The target is a DUF6946 domain-containing protein from Alphaproteobacteria, and the binder is an antibody Fv. All structures and binding changes here are computed, and none is confirmed by measurement.

Target sequence: MAMARSWEAANGLPKEIQAILGKNSELLLAIPEHKVPLPGGRRESQCDVFALVAIADRIASVAVEGKVNEPFGPTIGDWLIRPTPGRIKRLTTICEMLGGAYPPPPELRYQLFHRTAAALIEAGRFNTDSAAMIVHSFSQEHRWYDDFHAFCSYLGLEGERGKAVPKQLPDGRELILGWATGDRRYIEPE

Starting design: VH: QVQLVQSGAEVKKPGASVKVSCKASGYISGLYEIHWVRQAPGQRLEWMGWIRPVYGITRYSQKFQDRVTITRDTSTTTAYMELSSLRSEDTAVYYCALIIFPPTGELLDIWGQGTMVTVSS VL: DIVMTQSPDSLAVSLGERATINCKSSQSLLDEDDGINFLAWYQQKPGQPPNLLIYWASDRYSGVPDRFSGSGSGTDFTLTISSLQAEDVAVYYCHQLFNYEYTFGGGTKVEIK

Backbone model:
């Protein structure tokens, strides 16, 4: 809801998203509620917004996760309580894509894994130069930022609000992680 | 080839505690659990609890949760099961079992040799 | 706890004949997202630890002869030994892995008639 209002009101990218991707970034396409098939099973990752973004002469596949106050779903530990062959294959494949250790710490949030994987899968499908996963949070207290920061740390990165957190992946593709703070007005009535 | 080696047989008096060790010989990568299962003479298998050593997460059977503690040594693939307030009906063989969840989708299952614990006055 | 009920408690079967063991759980063992039944079958001979025969209700463990097969889904499961051999004399247990509070069936002793 809040994210939909923000993106509809923007002329192109919301400015906090553009601040992460660069002032020369230009929205090419935005798809709300975009589903991306994941390895290991039938469940898909549903991006709140998926976007193709021009950054100078390069293209990025951007998965955006909108948040107000809700957490990033289950922890890895909770999600693996029943470790089916499909769940194991999914998580190992995602960890390989990200260049992270398997198994990951159990306190990390599964949604951050599969949303980031969705961006990378779509970067392959659209043949884009880079991929990004951006949390578009409308919490003015930055609730759950510590989970995003922990995910960055797992990937060997120092998370920071409002700035691109870049990583070179094992396959050579650049991944950008970001935390964008949305405008308070989009969580207010009217 | 991974093998589980358990500590030796124990004789205990009622009211005492026993701590049984279970050590994996060899390297284990990925997600795995170590389970504790006991069997009194002539009786069925009883599951007691498990640990995921990489995560340090434990789960216990409701029957044993007040008396059993499962721990691990973070520097080795070793698990421990301690059962307190022993009674004569705790006389049993105590097994550890390793369950490994490989990315290939099969399940790997390895059992220790068992540890006899005898509780007598 | 999920209660696992095996039947029969004991079974006498002639060499080369079929042995059938049933296992019923008090609740479904099916993970519906992935279509996996969290049910295993174990064989135990006197003085030995249990040996895994079947996992995911129907998958044979490495090295287990083709005469062992598992079937069923949800709450009702069956272990079948198509042609009983002398070395198959043992106690057989079903074991649920669905909840983190895992449980065994009461066991079925298989003997040669």
């Amino acid at each position: 809801m809040a994210m939909a209002r923000s993106w509809e009101a923007a002329n192109g990218l919301p400015k906090e998203i553009q601040a992460i991707l660069g002032k020369n970034s230009e929205l090419l396409l935005a798809i709300p509620e975009h589903k991306v098939p994941l390895p290991g099973g039938r469940r898909e990752s549903q991006c709140d917004v998926f976007a193709l973004v021009a950054i100078a002469d390069r293209i990025a596949s951007v998965a955006v996760e909108g948040k107000v106050n809700e957490p990033f779903g289950p922890t890895i530990g909770d999600w693996l309580i029943r470790p089916t062959p499909g769940r194991i294959k999914r998580l190992t494949t995602i960890c390989e894509m990200l260049g992270g250790a398997y198994p990951p710490p159990p306190e990390l949030r599964y949604q951050l894994f599969h949303r980031t994987a969705a961006a990378l899968i779509e970067a392959g499908r659209f043949n884009t130069d880079s991929a990004a996963m951006i949390v578009h949070s409308f919490s003015q207290e930055h609730r759950w930022y510590d989970d995003f920061h922990a995910f960055c740390s797992y990937l060997g990165l120092e998370g920071e609000r409002g700035k691109a957190v870049p990583k070179q992946l094992p396959d050579g593709r650049e991944l950008i992680l970001g935390w964008a703070t949305g405008d308070r007005r989009y969580i207010e009535p009217e | 080839q991974v093998q589980l080696v358990q500590s030796g047989a124990e004789v205990k008096k009622p009211g005492a505690s026993v701590k049984v060790s279970c050590k994996a010989s060899g390297y284990i990568s990925g997600l795995y659990e170590i389970h504790w299962v006991r069997q009194a003479p002539g009786q069925r298998l009883e599951w007691m609890g498990w640990i995921r050593p990489v995560y340090g997460i434990t789960r216990y059977s409701q029957k044993f949760q007040d008396r059993v503690t499962i721990t691990r040594d973070t520097s080795t693939t070793t698990a421990y099961m301690e059962l307190s307030s022993l009674r004569s009906e705790d006389t049993a063989v105590y097994y550890c079992a390793l369950i490994i969840f490989p990315p290939t989708g099969e399940l790997l299952d390895i059992w220790g040799q068992g540890t006899m614990v005898t509780v007598s006055s | 706890d999920i209660v696992m009920t095996q039947s029969p408690d004991s079974l006498a079967v002639s060499l080369g004949e079929r042995a059938t063991i049933n296992c019923k759980s008090s609740q479904s063992l099916l993970d519906e997202d992935d279509g996996i039944n969290f049910l295993a079958w174990y064989q135990q001979k006197p003085g030995q630890p249990p040996n895994l025969l079947i996992y995911w209700a129907s998958d044979r463990y490495s090295g287990v002869p083709d005469r062992f097969s598992g079937s069923g889904s949800g709450t009702d499961f069956t272990l079948t030994i198509s042609s009983l051999q002398a070395e198959d004399v043992a106690v057989y247990y079903c074991h649920q892995l669905f909840n983190y509070e895992y449980t065994f069936g009461g066991g079925t002793k298989v003997e040669i008639k």

Numbering runs sequentially along each chain. Binder residues carry VH or VL; residues without a chain name are the target's.

The starting design sits over the stretch from Leu80 to Thr92. VH Arg52 hydrogen-bonds to the backbone of Leu80 and Ile81, VH Phe101 rests against Pro83 and Ile88, and VH Tyr55 reaches a neighbouring proline-rich loop. In CDR-L1, VL Asp31, Asp33 and Asp34 form salt bridges with Arg43, Arg82 and Arg87, while VL Ile36 and Trp56 cover Pro85. Each design is compared with the parent, the best so far.

In CDR-H1, VH Gly30 grazes Tyr102 and Pro103, and VH Leu31 lies against Pro83. Do VH Gly30→Pro and VH Leu31→Phe gain affinity? No, predicted affinity is about unchanged, and the parent stays. The proline settles against Tyr102 and Pro103, while the phenylalanine spans Leu80, Pro83, Ile88 and Tyr102. The contacts do not explain why this extra hydrophobic coverage earns nothing.

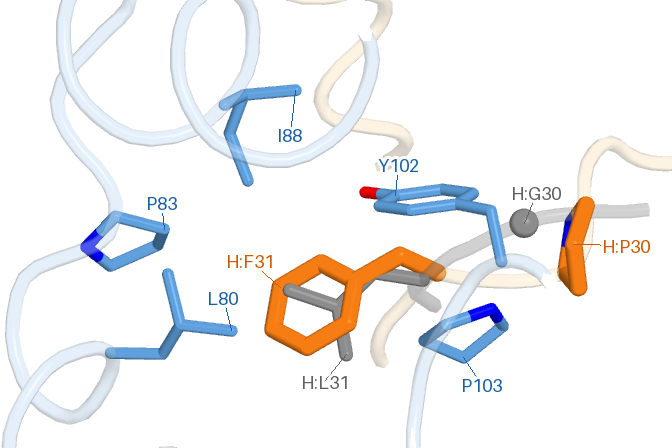
VH Leu31→Phe and VH Gly30→Pro near Leu80, Pro83, Ile88, Tyr102 and Pro103, with old side chains gray, new ones orange and target residues blue. Each close-up shows one of several predicted models, with close polar atoms joined by dashes; the text goes by what most predictions agree on, which may be fewer bonds.

What should we expect from VH Phe101→Val, which replaces the CDR-H3 ring on Pro83 and Ile88, with VL Asp31→Pro, which replaces a salt-bridge partner of Arg82 and Arg87? Diminished binding is expected. The valine meets Pro85 instead, the proline only brushes Arg82, and VL Asp33 also loses its bridge to Arg87. Lost charge pairing, a smaller hydrophobic side chain, or both could be responsible.

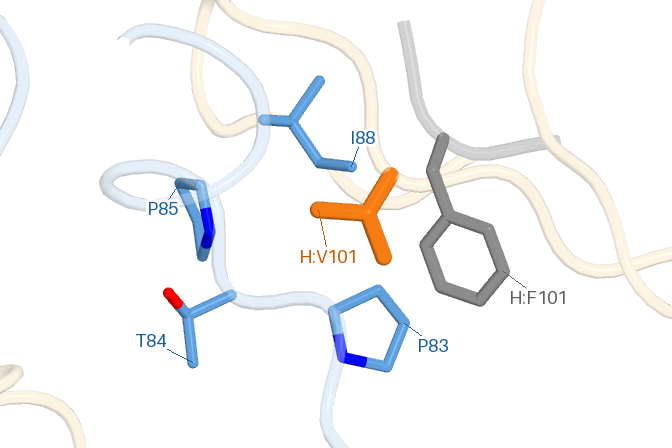
VH Phe101→Val beside Pro83, Thr84, Pro85 and Ile88.

VH Leu31 touches Pro83, and VL Ile36 touches Pro85. In CDR-H2, VH Tyr55 lies against Pro103 and Pro106 and hydrogen-bonds to the Pro104 backbone. Do VH Leu31→Ile, VH Tyr55→Trp and VL Ile36→Leu give the target a stronger partner? Yes, a stronger one is predicted, and it becomes the parent. The tryptophan keeps the tyrosine's contacts and extends to Ile76 and Gly77. VH Ile31 meets Ile88 and Pro103, and VL Leu36 meets Thr84. A broad ring plausibly suits the prolines and adjoining helix, though we cannot credit any single mutation.

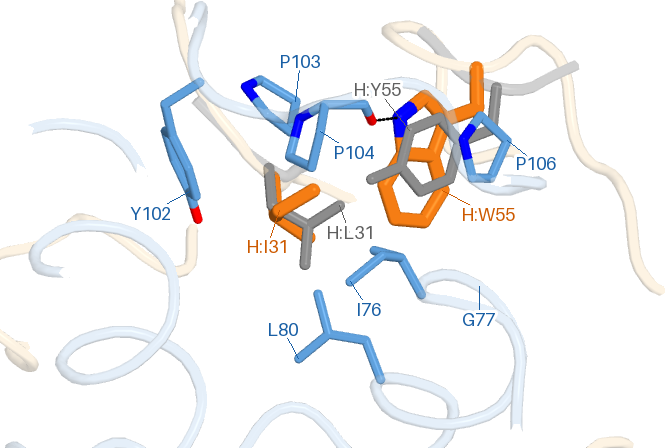
VH Tyr55→Trp and VH Leu31→Ile among Ile76, Gly77, Leu80 and the loop from Tyr102 to Pro106.

With VL Leu36 against Thr84 and VL Tyr102 at the fringe of Ile81, do VL Leu36→Ile and VL Tyr102→Lys raise affinity? No, the modelled affinity is much the same. The isoleucine touches Thr84 and Pro85, and the lysine stays peripheral. One swap is conservative and the other hardly reaches the target, which may explain the indifference.

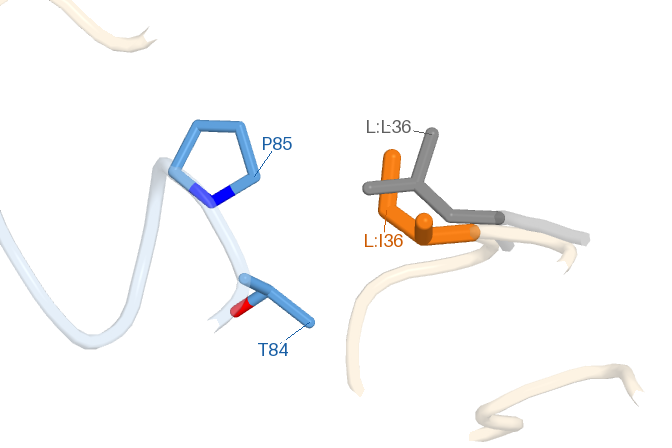
VL Leu36→Ile next to Thr84 and Pro85.

What is the expected outcome of VL Leu36→Asp, again beside Thr84, with VL Tyr100→Asn, which takes a CDR-L3 ring off Ile81? Binding is expected to stay about unchanged. The aspartate lies against Pro85, and the asparagine scarcely reaches Ile81. Since both positions turn polar without evident cost, neither seems to be a hydrophobic anchor.

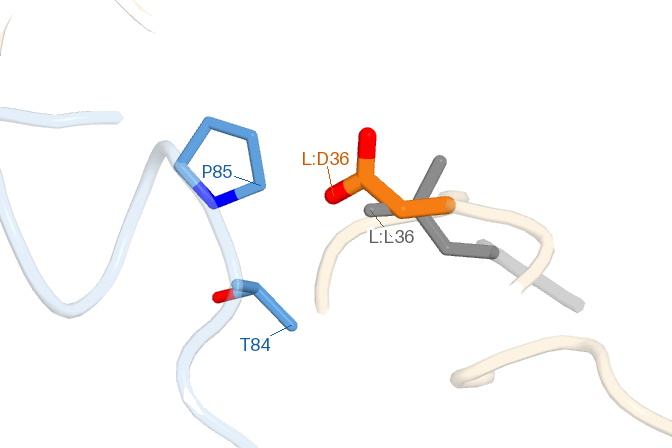
VL Leu36→Asp next to Thr84 and Pro85.

Neither VH Glu33 in CDR-H1 nor VH Ile100 in CDR-H3 steadily contacts the target. Would VH Glu33→Asp and VH Ile100→Gln make a stronger partner? Yes, by prediction, and this design becomes the parent. The aspartate only skims Pro83 and the glutamine still makes no lasting contact, but their neighbours shift. VH Ile31 gains Tyr102, VH Trp55 gains Leu80, VH Phe101 trades Ile88 for Thr84, and VH Arg52 loses its bond to Ile81. The benefit may be indirect, arising from how the loops are seated.

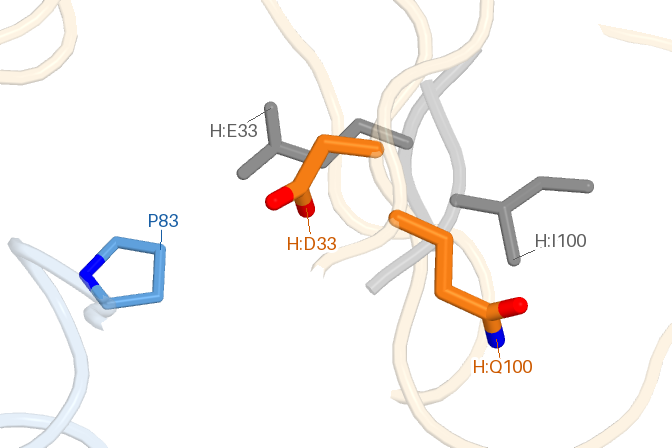
VH Glu33→Asp and VH Ile100→Gln, with Pro83.

VH Trp55 now bridges the Ile76 helix and the proline-rich loop, VH Arg59 leans on Ile81, and VL Phe38 covers Thr84 and Pro85. Are VH Trp55→Ser, VH Arg59→His and VL Phe38→Val affinity-raising mutations? No, computed affinity falls sharply. The histidine keeps Ile81, but the serine retains only Pro106, without the backbone hydrogen bond, and the valine merely grazes Arg82. Stripping aromatic cover from both patches is the likely cost.

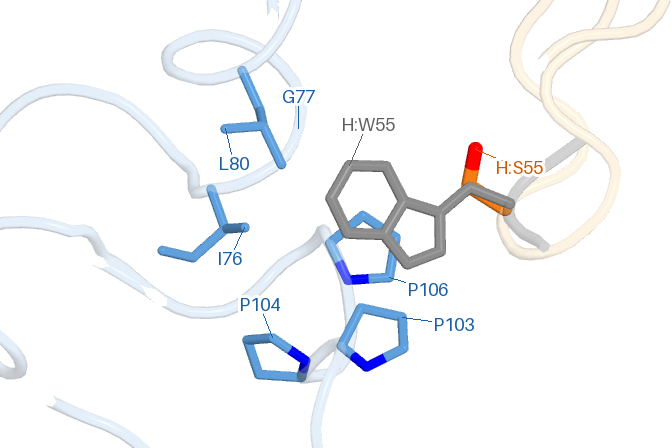
VH Trp55→Ser facing Ile76, Gly77, Leu80, Pro103, Pro104 and Pro106.

What do we expect from VH Ile31→Leu, VH Trp55→Tyr and VL Leu36→Ile, which restore starting residues at positions now touching Tyr102 and Pro103, the helix and prolines, and Pro85, respectively? Predicted binding is about the same, so the parent stands. VH Leu31 and VL Ile36 keep those contacts. The tyrosine gives up the helix but holds Pro103, Pro106 and the bond to Pro104. The earlier advantage of this trio thus seems to depend on its surroundings, and either ring can serve here.

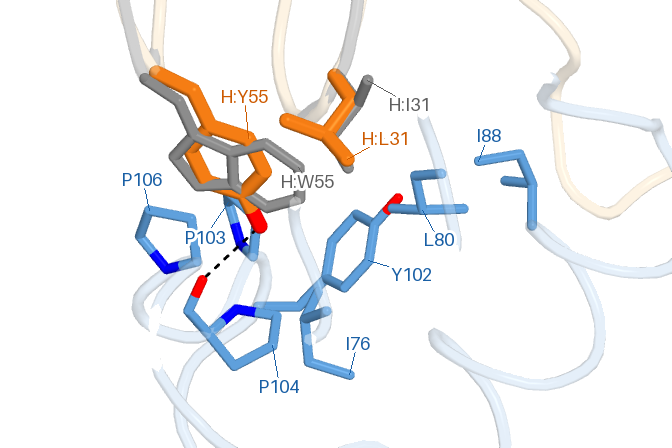
VH Trp55→Tyr and VH Ile31→Leu near Ile76, Leu80, Ile88 and the loop from Tyr102 to Pro106.

VH Ile31 rests against Tyr102 and Pro103, and VH Arg52 hydrogen-bonds to the Leu80 backbone. Does the target get a stronger partner from VH Ile31→Tyr and VH Arg52→Val? No, the prediction is a far weaker one. The valine loses contact, while the tyrosine leaves the loop for Leu80 and Pro83 and makes its own bond to the Leu80 backbone. VH Phe101 also slips off Thr84 and Pro85. An earlier design tolerated a ring at VH 31, so suspicion falls on losing the arginine, though that change is not isolated.

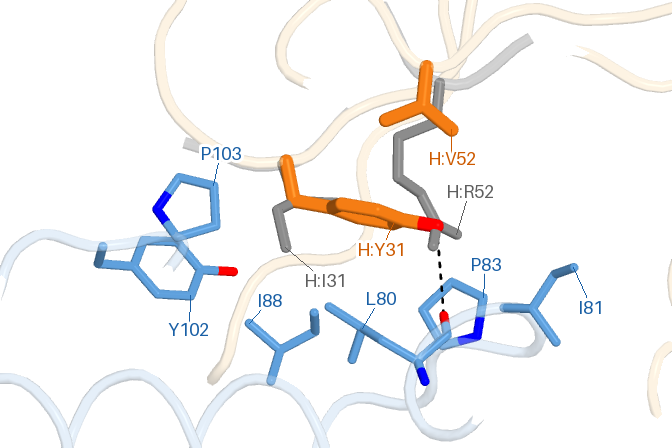
VH Ile31→Tyr and VH Arg52→Val around Leu80, Ile81, Pro83, Ile88, Tyr102 and Pro103.

Do we gain affinity with VH Trp55→Met, VL Asp33→Trp and VL Tyr100→Ile, which replace the ring on the proline-rich loop, a hydrogen bonder to the Arg42 and Arg43 backbone, and a contact with Pro83? No, predicted affinity drops steeply. The methionine keeps only Pro106, and the isoleucine moves to Ile81. The new tryptophan bonds to the Gly40 backbone and spreads over Arg43, Trp79, Gly86, Arg87 and Arg90. That apparently cannot repay losing a ring at VH 55 and an acid among arginines.

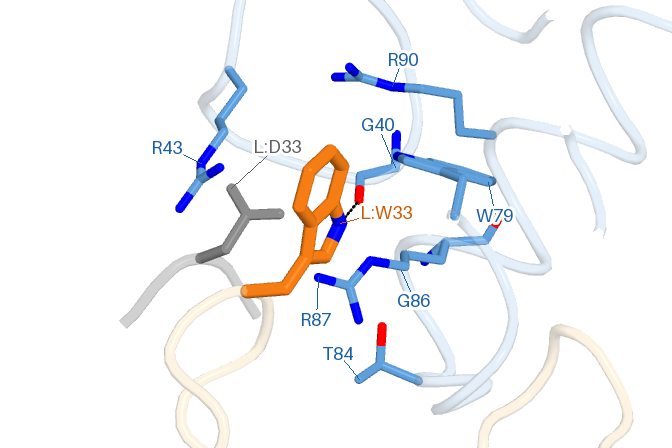
VL Asp33→Trp among Gly40, Arg43, Trp79, Gly86, Arg87 and Arg90.

VH Asp33 skims Pro83, while VL Glu32 and VL Phe98 make backbone hydrogen bonds with Arg42 and Arg82, respectively. What is the outlook for VH Asp33→Gly, VL Glu32→Gln and VL Phe98→Leu? Binding is predicted to weaken. The leucine keeps its bond and nestles against Arg82, but the glutamine loses the bond to Arg42 and the glycine makes no contact. Removing negative charge near an arginine-rich surface may hurt, as may loosening CDR-H1.

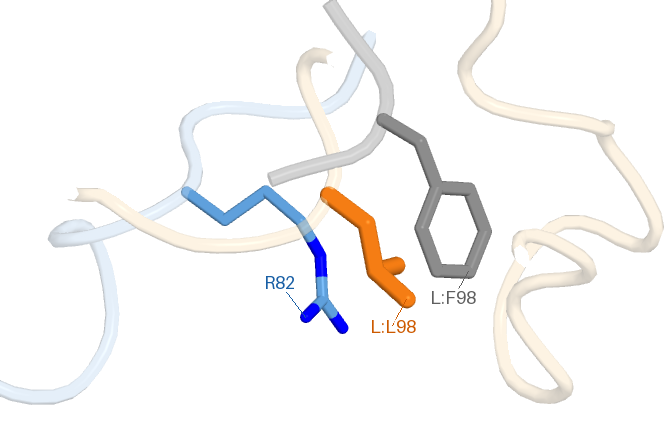
VL Phe98→Leu beside Arg82.

Is a stronger partner on offer from VH Asp33→Leu at the edge of Pro83, VH Phe101→Trp over Pro83 to Pro85, and VL Phe98→His at the bond to Arg82? No, the modelled partner is much weaker. The histidine preserves the bond, the leucine makes no contact, and the tryptophan holds Pro83 and Pro85 but not Thr84. VH Trp55 also loses Leu80. These small changes hardly explain so large a fall; crowding or loss of the aspartate may disturb the loops.

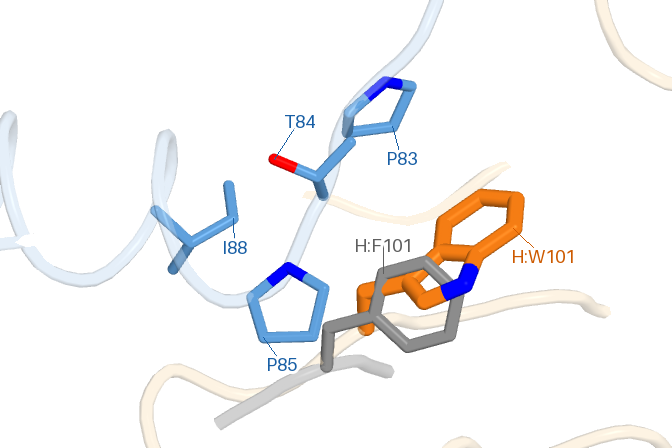
VH Phe101→Trp over Pro83, Thr84, Pro85 and Ile88.

VH Pro102 lies just within reach of Pro85 and Ile88, and VL Phe98 bonds to Arg82. Do VH Pro102→Tyr and VL Phe98→Tyr improve affinity? No, it is predicted to stay about level. VH Tyr102 remains marginal, and VL Tyr98 keeps the bond. Every side chain tried at VL 98 preserves it, as we would expect of a backbone interaction.

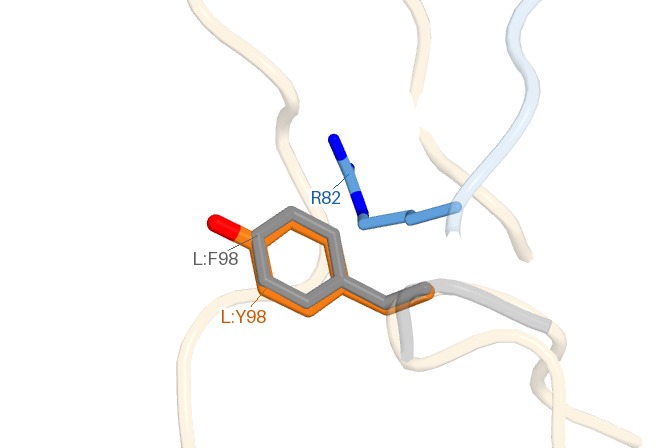
VL Phe98→Tyr beside Arg82.

What should follow from VH Asp33→Arg, near Pro83, with VL Asp34→Tyr, which replaces a hydrogen bonder to Thr84 and the Gly86 backbone? The expected result is reduced binding. The arginine bonds to the Ile81 backbone, while VH Arg52 switches from Leu80 to Gly77. The tyrosine lies along Gly40, Gly41, Thr84, Gly86 and Arg87, exchanging the aspartate's bonds for one to the Gly40 backbone. Displaced hydrogen bonds and a more positive binder may outweigh the added contact.

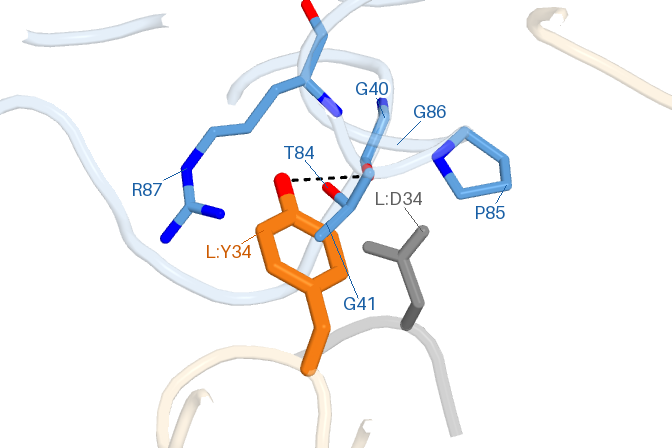
VL Asp34→Tyr between Gly40 and Gly41 and the stretch from Thr84 to Arg87.

VH Phe101 covers Pro83 to Pro85, and VL Tyr100 touches Pro83. Would VH Phe101→Leu and VL Tyr100→Met give a stronger partner? No, an equivalent one is predicted. The leucine retains Pro83 and Thr84, and the methionine meets Arg82 and Pro83. Hydrophobic side chains of moderate size seem sufficient here, even without rings.

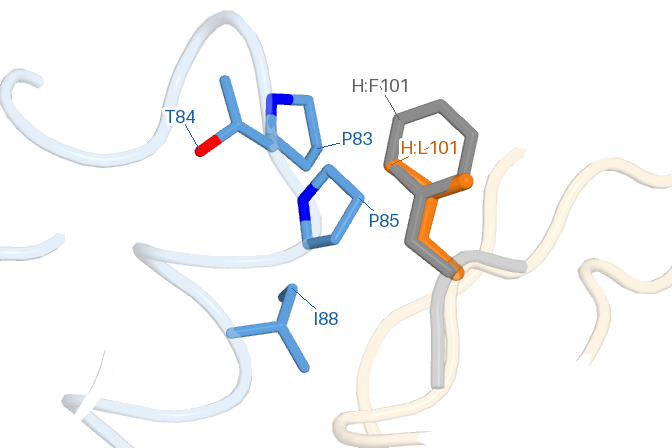
VH Phe101→Leu over Pro83, Thr84, Pro85 and Ile88.

The best design overall therefore carries VH Leu31→Ile, VH Glu33→Asp, VH Tyr55→Trp, VH Ile100→Gln and VL Ile36→Leu. Its interface is modelled with confidence, and it is predicted to bind far better than the start.

Final design: VH: QVQLVQSGAEVKKPGASVKVSCKASGYISGIYDIHWVRQAPGQRLEWMGWIRPVWGITRYSQKFQDRVTITRDTSTTTAYMELSSLRSEDTAVYYCALIQFPPTGELLDIWGQGTMVTVSS VL: DIVMTQSPDSLAVSLGERATINCKSSQSLLDEDDGLNFLAWYQQKPGQPPNLLIYWASDRYSGVPDRFSGSGSGTDFTLTISSLQAEDVAVYYCHQLFNYEYTFGGGTKVEIK

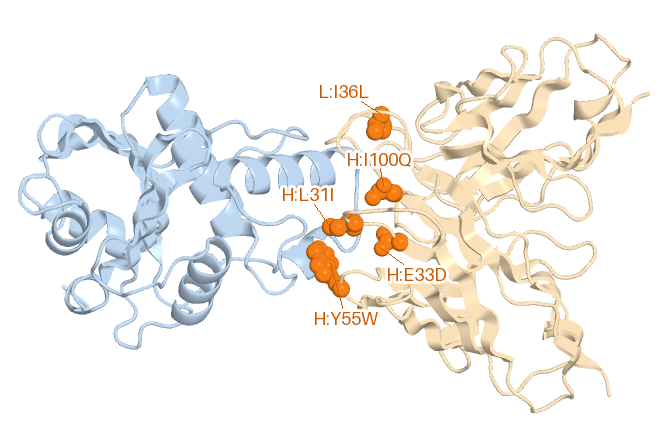
The final complex, with the target pale blue, the binder pale orange and side chains that differ from the start as orange spheres.

So what does this target want? The predictions favor tryptophan or tyrosine at VH 55, covering Pro103 and Pro106 and bonding to Pro104, with a hydrophobic neighbour at VH 31. They favor arginine at VH 52 for the Leu80 backbone, and phenylalanine or leucine at VH 101, with VL Phe38, over the Pro83 to Pro85 stretch. They also favor acids at VL 31 to 34, facing the arginines and nearby backbone, and the pairing of VH Asp33 with VH Gln100 just behind the interface. VL 36, VL 100 and VL 102 appear more forgiving.

Because the mutations come in groups, the cautions are inferences: avoid losing the ring at VH 55, shortening VH Arg52, replacing VH Asp33, or trading the CDR-L1 acids for neutral or bulky residues, even when those touch more of the target.